# How does an antibody grip ribosomal protein uL11?

How do you hold a surface that offers so few side chains? This site on large ribosomal subunit protein uL11, from Borrelia garinii subsp. bavariensis, is rich in glycine and proline, with lysines nearby. A binder must fit close against backbone while compensating for any polar groups it takes away from water.

The target sequence: MAKKKAISWIKLQVPAAQAAPGAKIGQALGPHGVSGPQFVKEFNERTAKMDPGIVVPVIITVYSDKSFSFIVKTPPASILIKKTIGIESGSKKSNTDKVGTISKEKLMEIVKIKMPDLNAKSESAAFKIISGSARSMGVEVEK

Our starting antibody Fv: VH: QVQLVQSGAEVKKPGASVKVSCKAFGYTFTDYFIHWVRQAPGQGLEWVGWILPNEGSINYAQKFQGRVTMTRDTSISTAYMELSRLRSDDTAVYYCARDENNWNTFSIWGQGTMVTVSS VL: DIQMTQSPSSVSASVGDRVTIACRASESIYTFVNWYQQRPGKAPQLLIYAATHLESGVPSRFSGSGSGTDFTLTINSLQPEDFATYYCQQAFKHPLTFGGGTKLEIK

Modelled complex:
């Protein structure tokens, strides 16, 4: 492999399979010399099998030879919880108003999806983290 | 209102250097890449490279690597392209152009600077 | 490097004619192609970006089509101001490259 040094990082939120030319992506990538068209092509290819339009965090690493790589993180826990329990149009005020319930079994499915991005040592610890996320958005966890 | 204004024509001898300026008006200079594109008389367009004025990052076409230097002065919203060790086949009109938010799309062009290299 | 091959290299036409100009990329550039008009002694001006999108202020008689490797610029009902040279440009990756140009002349 060619030797190259990471020189900067870019963090942004991009809709899966639906990255497109526009000011938001261009202004994030431009200052770092990352090719907008090339990023859009590679991101849409890599996220083609995800739910279209689900917003995912992306971390782009920029190298000294002006190349880049990126990782696509799992969708935010709040988005996964909403989709699981059928809350599609977002409540703007979730932490004080109850908006639904989620079964322990369905919450564990979310845990398994999020596990690669969590710094938890076990599924039990990850379950507690994701349960906290659910409660902070007004979703009760069933027994 | 948005425009790029370039320095005047230059006549140079082979082996010399030339530095062309490109002053930006009507927009935030540091937000957009400036590309340089040249056109030999009667010929097509050739990309030279770009500079990002915010931090001074550059990218040069391989053909010009080692002979071209792109710089800027953000205090006067001006980009520069310097080409060294000039040859007669460097005779061309040199354009600066603003990139549309890093999409490699040139919506705003300078008027061009004729550089003539002759013995 | 991506080569952009433009055809024809020149075309003679009359006011009111329909003209098409072709551009072929040596590898897929998806829809990342731009079209420019250059009048004699002037800088190029953007007509079409992303293969099909008209730049603001460009007359609707101009249109672009294509994706992948094959692209077309069409001018419906030529006007006197349309006699110029036209260039395609791939916007996909560095180094950025242009077609050789198509000179549109009055018949």
């Amino acid at each position: 492999m060619a030797k190259k040094k990471a020189i900067s990082w870019i963090k942004l939120q991009v809709p899966a399979a639906q990255a497109a030319p526009g000011a938001k992506i261009g202004q994030a990538l431009g200052p770092h010399g990352v090719s907008g068209p090339q990023f859009v092509k590679e991101f849409n290819e890599r996220t083609a099998k995800m739910d279209p339009g689900i917003v995912v965090p992306v971390i782009i690493t920029v190298y000294s030879d002006k190349s880049f790589s990126f990782i696509v993180k799992t969708p935010p826990a709040s988005i996964l919880i909403k989709k699981t329990i059928g809350i599609e149009s977002g409540s703007k005020k979730s932490n004080t108003d109850k908006v639904g319930t989620i079964s322990k079994e369905k919450l564990m499915e979310i845990v398994k999806i999020k596990m690669p991005d969590l710094n938890a040592k076990s599924e039990s610890a990850a379950f507690k983290i994701i349960s906290g996320s659910a409660r902070s958005m007004g979703v009760e966890v069933e027994k | 209102q948005v425009q790029l204004v370039q320095s005047g024509a230059e006549v140079k001898k082979p082996g010399a250097s030339v530095k062309v300026s490109c002053k930006a008006f009507g927009y935030t200079f540091t937000d957009y890449f400036i590309h340089w594109v040249r056109q030999a008389p009667g010929q097509g367009l050739e990309w030279v490279g770009w500079i990002l004025p915010n931090e001074g990052s550059i990218n040069y076409a391989q053909k010009f690597q080692g002979r071209v230097t792109m710089t800027r002065d953000t205090s006067i919203s001006t980009a520069y392209m310097e080409l060294s060790r000039l040859r007669s086949d460097d005779t061309a009109v040199y354009y600066c152009a603003r990139d549309e938010n890093n999409w490699n799309t040139f919506s705003i062009w300078g008027q061009g600077t004729m550089v003539t290299v002759s013995s | 490097d991506i080569q952009m091959t433009q055809s024809p290299s020149s075309v003679s036409a009359s006011v009111g004619d329909r003209v098409t100009i072709a551009c072929r990329a040596s590898e897929s550039i998806y829809t990342f192609v731009n079209w420019y008009q250059q009048r004699p002694g002037k800088a190029p001006q953007l007509l079409i970006y992303a293969a099909t999108h008209l730049e603001s202020g460009v007359p609707s008689r101009f249109s672009g089509s294509g994706s992948g490797t094959d692209f077309t610029l069409t001018i419906n009902s030529l006007q006197p101001e349309d006699f110029a040279t036209y260039y395609c440009q791939q916007a996909f990756k560095h180094p950025l490259t242009f077609g050789g140009g198509t000179k549109l002349e009055i018949k």

HC and LC mark the binder's heavy and light chains, each numbered sequentially rather than by an antibody scheme. Every structure and outcome here is a model's prediction, and none comes from an experiment. We compare each step with the best design so far, called the reference.

## 1. HC I34M and HC L52N

HC I34 has no stable target contact, while HC L52 rests on target P31. Should we prioritize methionine and asparagine here when choosing binders to make?

There is no particular reason to; predicted binding is about the same, and the start remains the reference. Neither new residue holds the target steadily. A new salt bridge from HC E55 to target K66 may offset the lost packing.

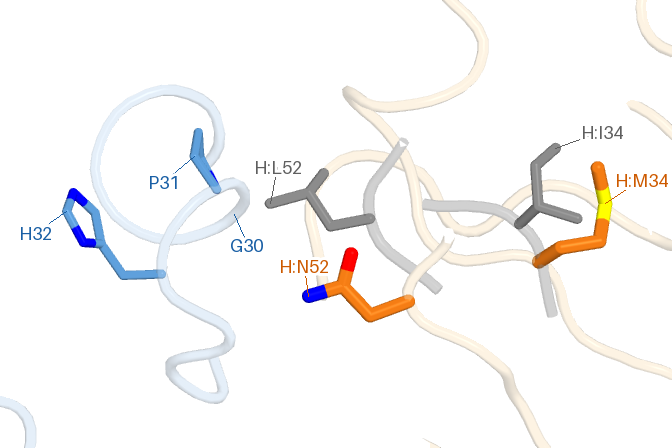
HC L52N and HC I34M with target G30, P31 and H32, showing old side chains in gray, new ones in orange and target residues in blue. Here and below, any dashes link polar atoms that lie close in one sampled model; the text goes by what most predictions agree on, which may be fewer bonds.

## 2. HC F33E and LC Y30Q

HC F33 lies against target G30, and LC Y30 against target K41. True or false: replacing both rings would cost some binding.

False; predicted binding is retained, and the reference stands. Both replacements only graze the target, but HC N54, E55 and S57 gain polar contacts that may compensate.

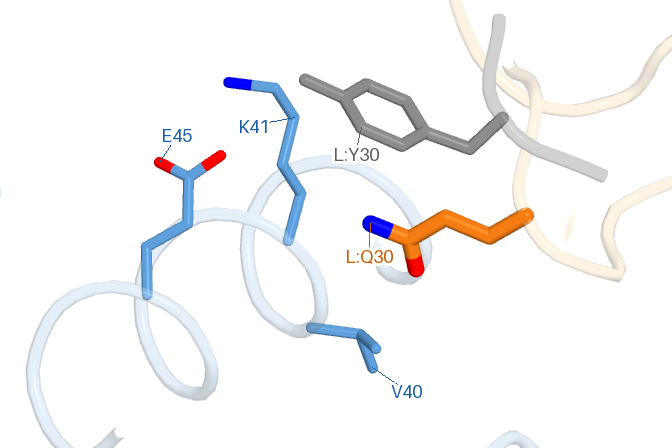
LC Y30Q with target V40, K41 and E45.

## 3. HC F33K and LC F92L

Again HC F33 starts on target G30, while LC F92 covers target P37 and K41. Lysine and leucine: keep or toss?

Keep; modelled binding improves, and both join the reference. HC K33 meets target G33 and hydrogen-bonds to its backbone. LC L92 preserves the ring's contacts and adds a backbone hydrogen bond to target Q38. Elsewhere, HC E55 pairs with target K66. Lysine plausibly suits an exposed backbone carbonyl, but we cannot credit either mutation alone.

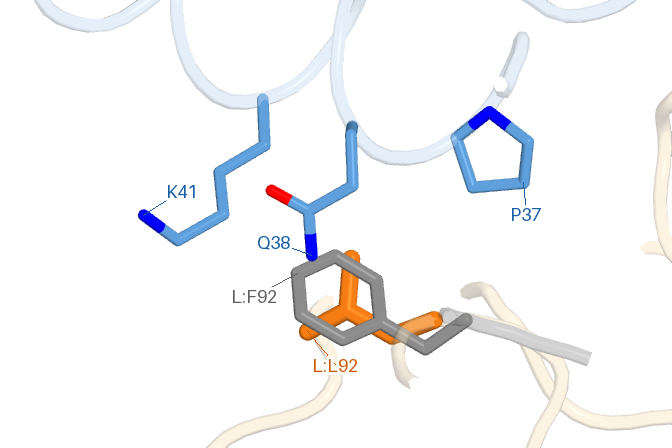
LC F92L with target P37, Q38 and K41.

## 4. HC E55R and HC S57T

HC E55 forms a salt bridge with target K66, which HC S57 also touches. Is this a gain-of-affinity pair?

No, it reduces predicted affinity, so we leave it behind. HC T57 still touches the lysine, but HC R55 finds no lasting partner. Putting a positive charge near another is the likelier culprit, though the mutations are not separated.

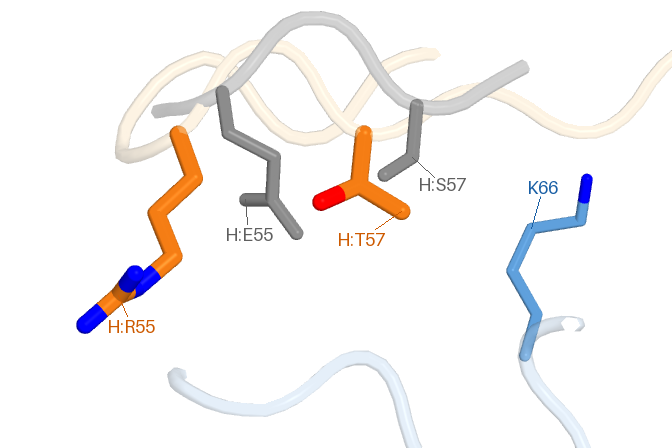
HC S57T and HC E55R with target K66.

## 5. HC N54K and LC H94Y

HC N54 only brushes target P31, and LC H94 makes no consistent contact. Should this pair move up our list?

Yes; predicted binding rises, and this becomes the reference. LC Y94 now reaches target S35, while HC K54 has no steady partner. The longer aromatic side chain may fill a gap, although the gain belongs to the pair.

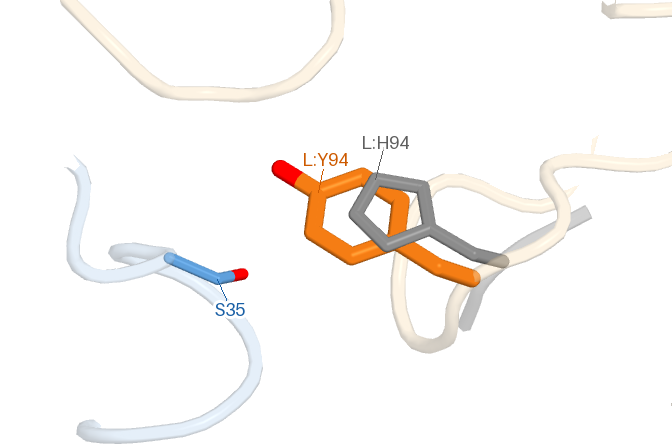
LC H94Y with target S35.

## 6. HC L52N and HC N102G

HC L52 touches target P31. HC N102 sits on target G30 and hydrogen-bonds to the backbones of target V34 and G36. True or false: these mutations would weaken binding.

False; computed binding holds level, and the reference stays. HC G102 keeps only the backbone-to-backbone bond with target G36, which needs no side chain. HC N52 hydrogen-bonds to the backbone of target P31, perhaps making up the difference.

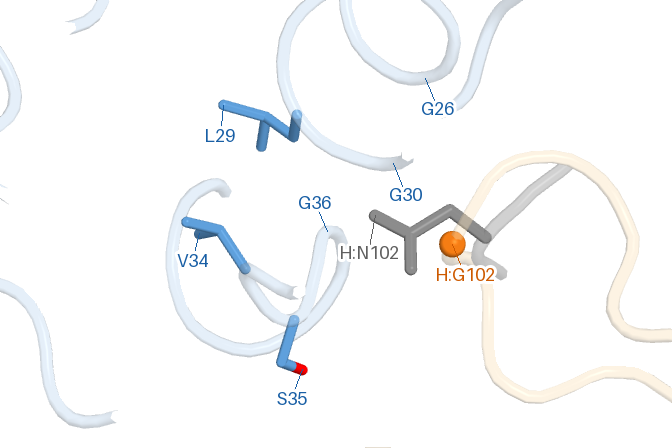
HC N102G with target G30, V34 and G36.

## 7. HC L52S and HC N102G

Now serine replaces the leucine on target P31, and glycine again replaces the asparagine contacting target G30, V34 and G36. Keep or toss?

Either; predicted binding is unaffected, so we stay with the reference. HC S52 scarcely reaches the proline, and HC G102 retains its backbone bond. Neither original side chain appears essential.

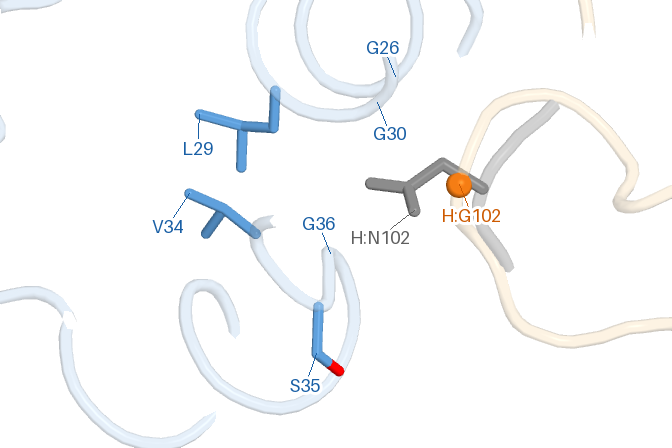
HC N102G with target G26, G30, V34 and G36.

## 8. HC N102H

Take HC N102 alone, with its contacts to target G30, V34 and G36. Is histidine a gain-of-affinity substitution?

No, expected affinity is about the same, and we do not adopt it. The ring lies across target G26, Q27, G30 and P31, but the old hydrogen bonds disappear. Added packing seems to balance lost polar contacts.

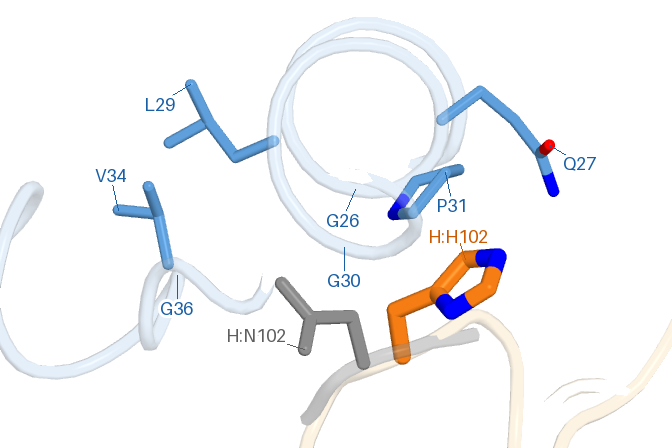
HC N102H with target G26, Q27, G30 and P31.

## 9. HC N101G

HC N101 skims target A23, G26 and Q27. Should we prioritize removing its side chain?

Not especially; predicted binding is unchanged, as is the reference. HC G101 just brushes target G26. So light a contact probably leaves little to lose.

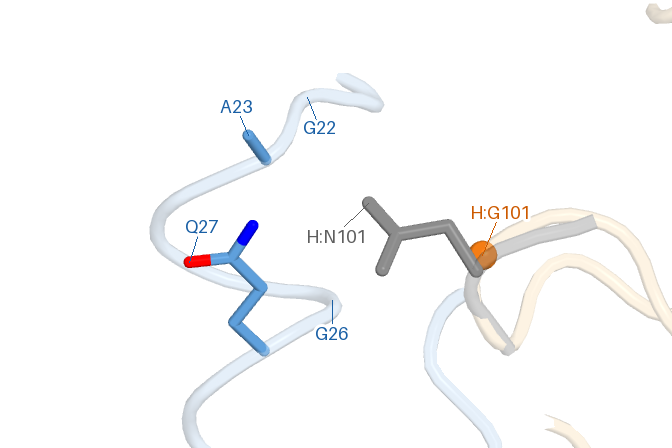
HC N101G with target A23, G26 and Q27.

## 10. HC N102G and LC Y30D

HC N102 contacts target G30, V34 and G36. LC Y30 leans on target K41 and E45, hydrogen-bonding to the latter. True or false: shrinking both would cost binding.

False; the model predicts a slight gain, and both mutations carry forward. HC G102 keeps its backbone bond, and LC D30 stays against target K41. Aspartate may suit that lysine's charge, though no salt bridge appears. The glycine's earlier pairings are neutral, which hints at the aspartate without isolating it.

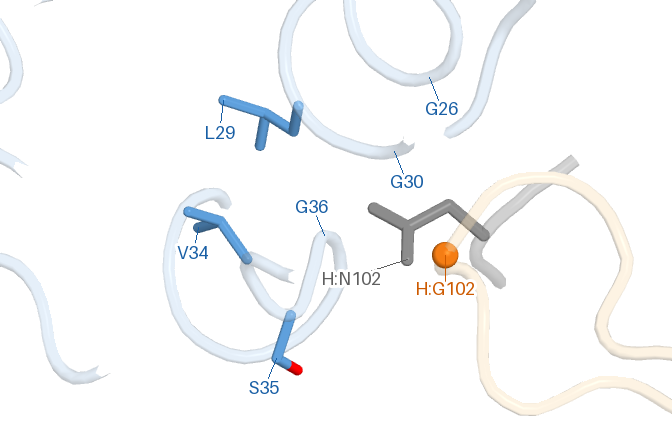
HC N102G with target G30, V34, S35 and G36.

## 11. HC N101Q and LC S28W

In this reference, HC N101 rests on target G26, while LC S28 hardly reaches target K41. Larger side chains at both: keep or toss?

Either; modelled binding is unaffected, and the reference holds. Each replacement makes the same contact as before, so the extra bulk apparently goes unused.

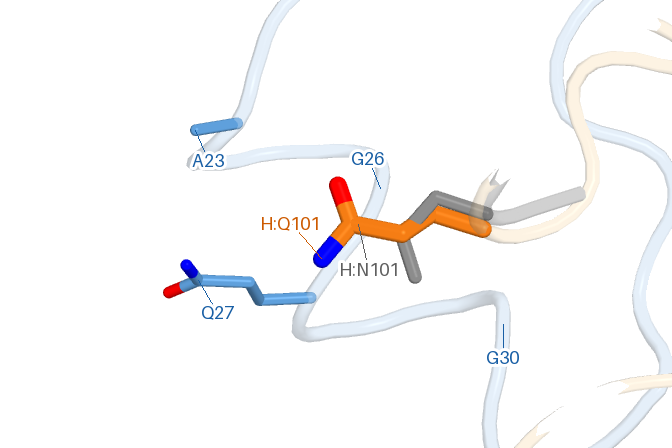
HC N101Q with target A23, G26, Q27 and G30.

## 12. HC E55D

HC E55 pairs with target K66, and aspartate offers the same charge on a shorter arm. Is this a gain-of-affinity substitution?

Yes, predicted affinity improves, and HC D55 enters the reference. The salt bridge persists, and LC L92 gains a backbone hydrogen bond to target Q38. Here a single mutation earns the credit. Perhaps the shorter acid gives up less flexibility on binding, or lets the interface settle better.

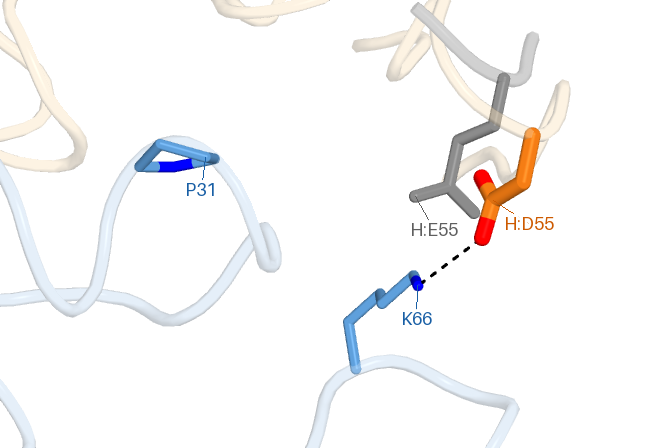
HC E55D with target P31 and K66.

## 13. HC S57Y and LC F32S

HC S57 touches target K66, while LC F32 spans target P21, P37 and V40. Should we prioritize adding one ring and removing the other?

There is no clear reason to; computed binding is about level, and we retain the reference. HC Y57 lies against target D65 and K66, hydrogen-bonding to the aspartate's backbone. LC S32 merely grazes target P37. A gain on one side may mask a loss on the other.

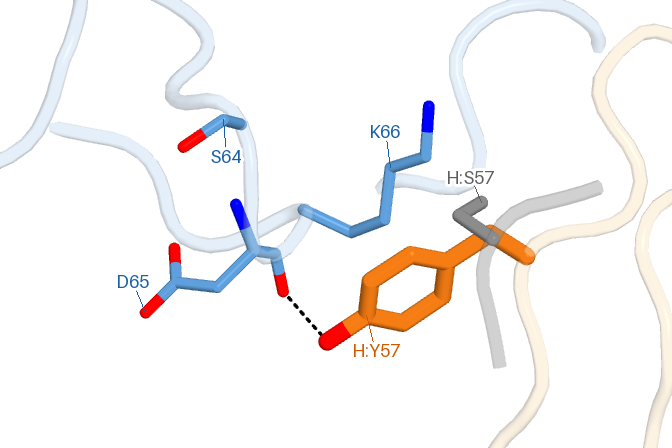
HC S57Y with target S64, D65 and K66.

## 14. HC N101Y and LC F32V

HC N101 sits on target G26, and LC F32 on target P21, P37 and V40. True or false: tyrosine and valine would cost binding.

True; predicted binding falls sharply, and we discard the pair. HC Y101 touches target G26 and Q27, while LC V32 keeps only target P37. HC N104 also loses its hydrogen bond to target S35. Can we simply blame the missing phenylalanine? Step 13 tolerates its removal, so the tyrosine may fit poorly, or the lost packing may go uncompensated here.

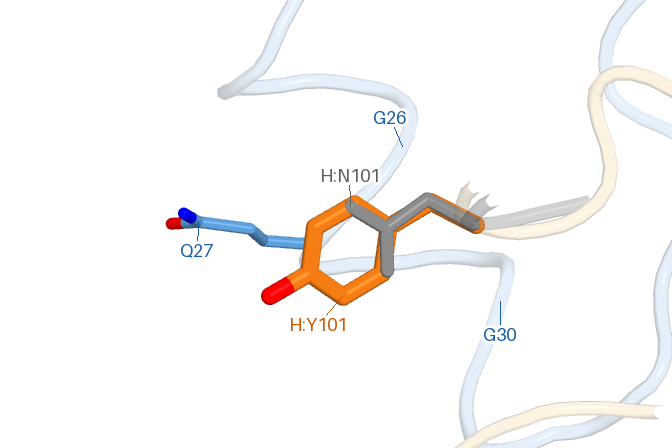
HC N101Y with target G26, Q27 and G30.

## 15. HC N104F and LC L92I

HC N104 hydrogen-bonds to target S35. LC L92 touches target P37 and K41, and its backbone bonds to target Q38. Phenylalanine and isoleucine: keep or toss?

Toss; modelled binding worsens. HC F104 presses on target S35 and P37, and LC I92 keeps the leucine's packing, but both hydrogen bonds vanish. LC D30 also comes near the like-charged target E45. Nonpolar contact probably fails to repay these costs, though either mutation could be responsible.

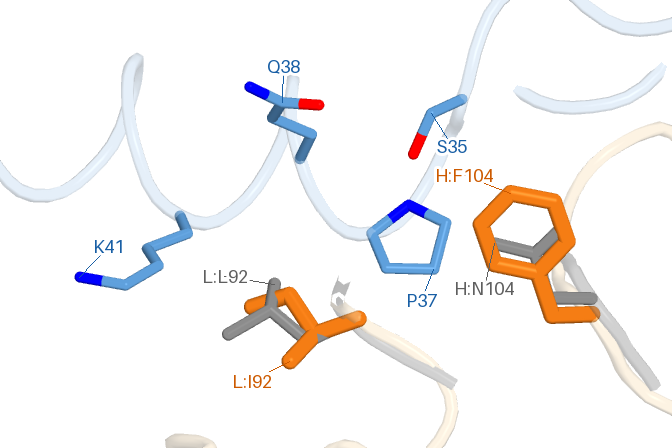
LC L92I and HC N104F with target S35, P37, Q38 and K41.

## 16. LC F32M

LC F32 covers the nonpolar patch of target P21, P37 and V40. Does methionine bring a gain in affinity?

No, predicted affinity is unchanged, so phenylalanine stays. LC M32 reaches the same residues, suggesting that a flexible hydrophobic side chain can do the ring's job.

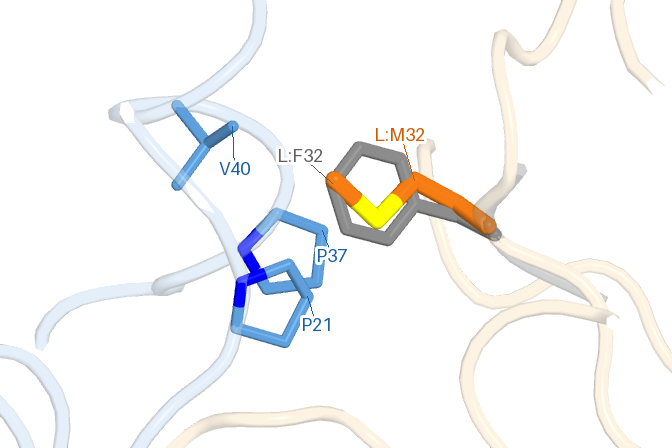
LC F32M with target P21, P37 and V40.

## 17. HC D55Q and LC D30S

HC D55 forms a salt bridge with target K66, and LC D30 rests against target K41. Should we prioritize neutralizing both?

No, deprioritize it; expected binding falls, and the reference stands. HC Q55 loses the bridge and only brushes target P31, while LC S30 scarcely meets target K41. Lost charge complementarity is a reasonable explanation, but we cannot divide it between the positions.

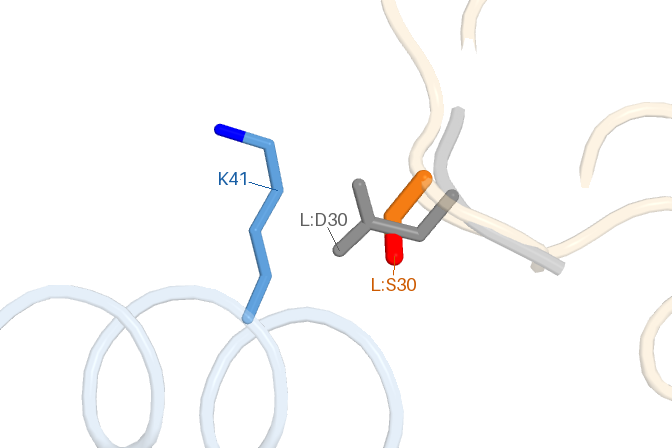
LC D30S with target K41.

## What does this target want?

The best design comes from step 12 and is predicted to bind far better than the start, with moderate confidence in its modelled interface. It carries HC F33K, N54K, E55D and N102G, with LC Y30D, F92L and H94Y.

Its sequence: VH: QVQLVQSGAEVKKPGASVKVSCKAFGYTFTDYKIHWVRQAPGQGLEWVGWILPKDGSINYAQKFQGRVTMTRDTSISTAYMELSRLRSDDTAVYYCARDENGWNTFSIWGQGTMVTVSS VL: DIQMTQSPSSVSASVGDRVTIACRASESIDTFVNWYQQRPGKAPQLLIYAATHLESGVPSRFSGSGSGTDFTLTINSLQPEDFATYYCQQALKYPLTFGGGTKLEIK

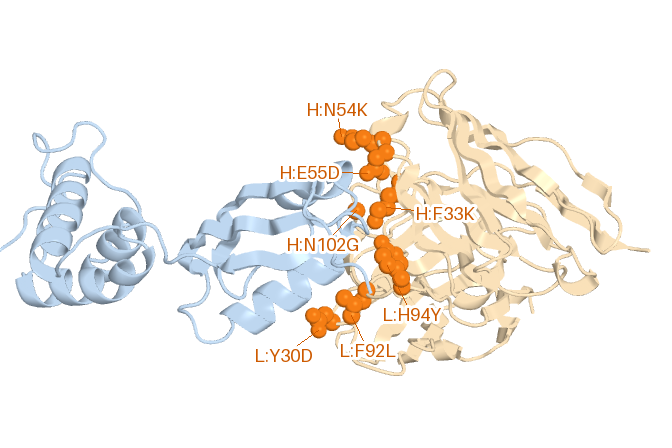
The whole final complex, with the target pale blue, the binder pale orange and side chains that differ from the start as orange spheres.

The predictions favor hydrophobic cover over the glycines and prolines. HC W103 spans target P21, I25, G26, G36, P37 and V40, though no step tests its replacement. Phenylalanine or methionine serves at LC 32, and leucine at LC 92 covers target P37 and K41.

Around that core, they favor polar partners: lysine at HC 33 for the backbone of target G33, the HC 102 backbone for target G36, and asparagine at HC 104 for target S35. Acids suit the target's lysines, most clearly aspartate at HC 55 and more tentatively at LC 30. A salt bridge alone is no guarantee, since the one from HC E55 comes and goes in several neutral steps.

HC 52 and HC 102 tolerate varied side chains. The predictions disfavor reversing or removing the acidic charges, combining a ring at HC 101 with valine at LC 32, and trading the hydrogen bond at HC 104 for nonpolar bulk, though each of these warnings rests on paired mutations.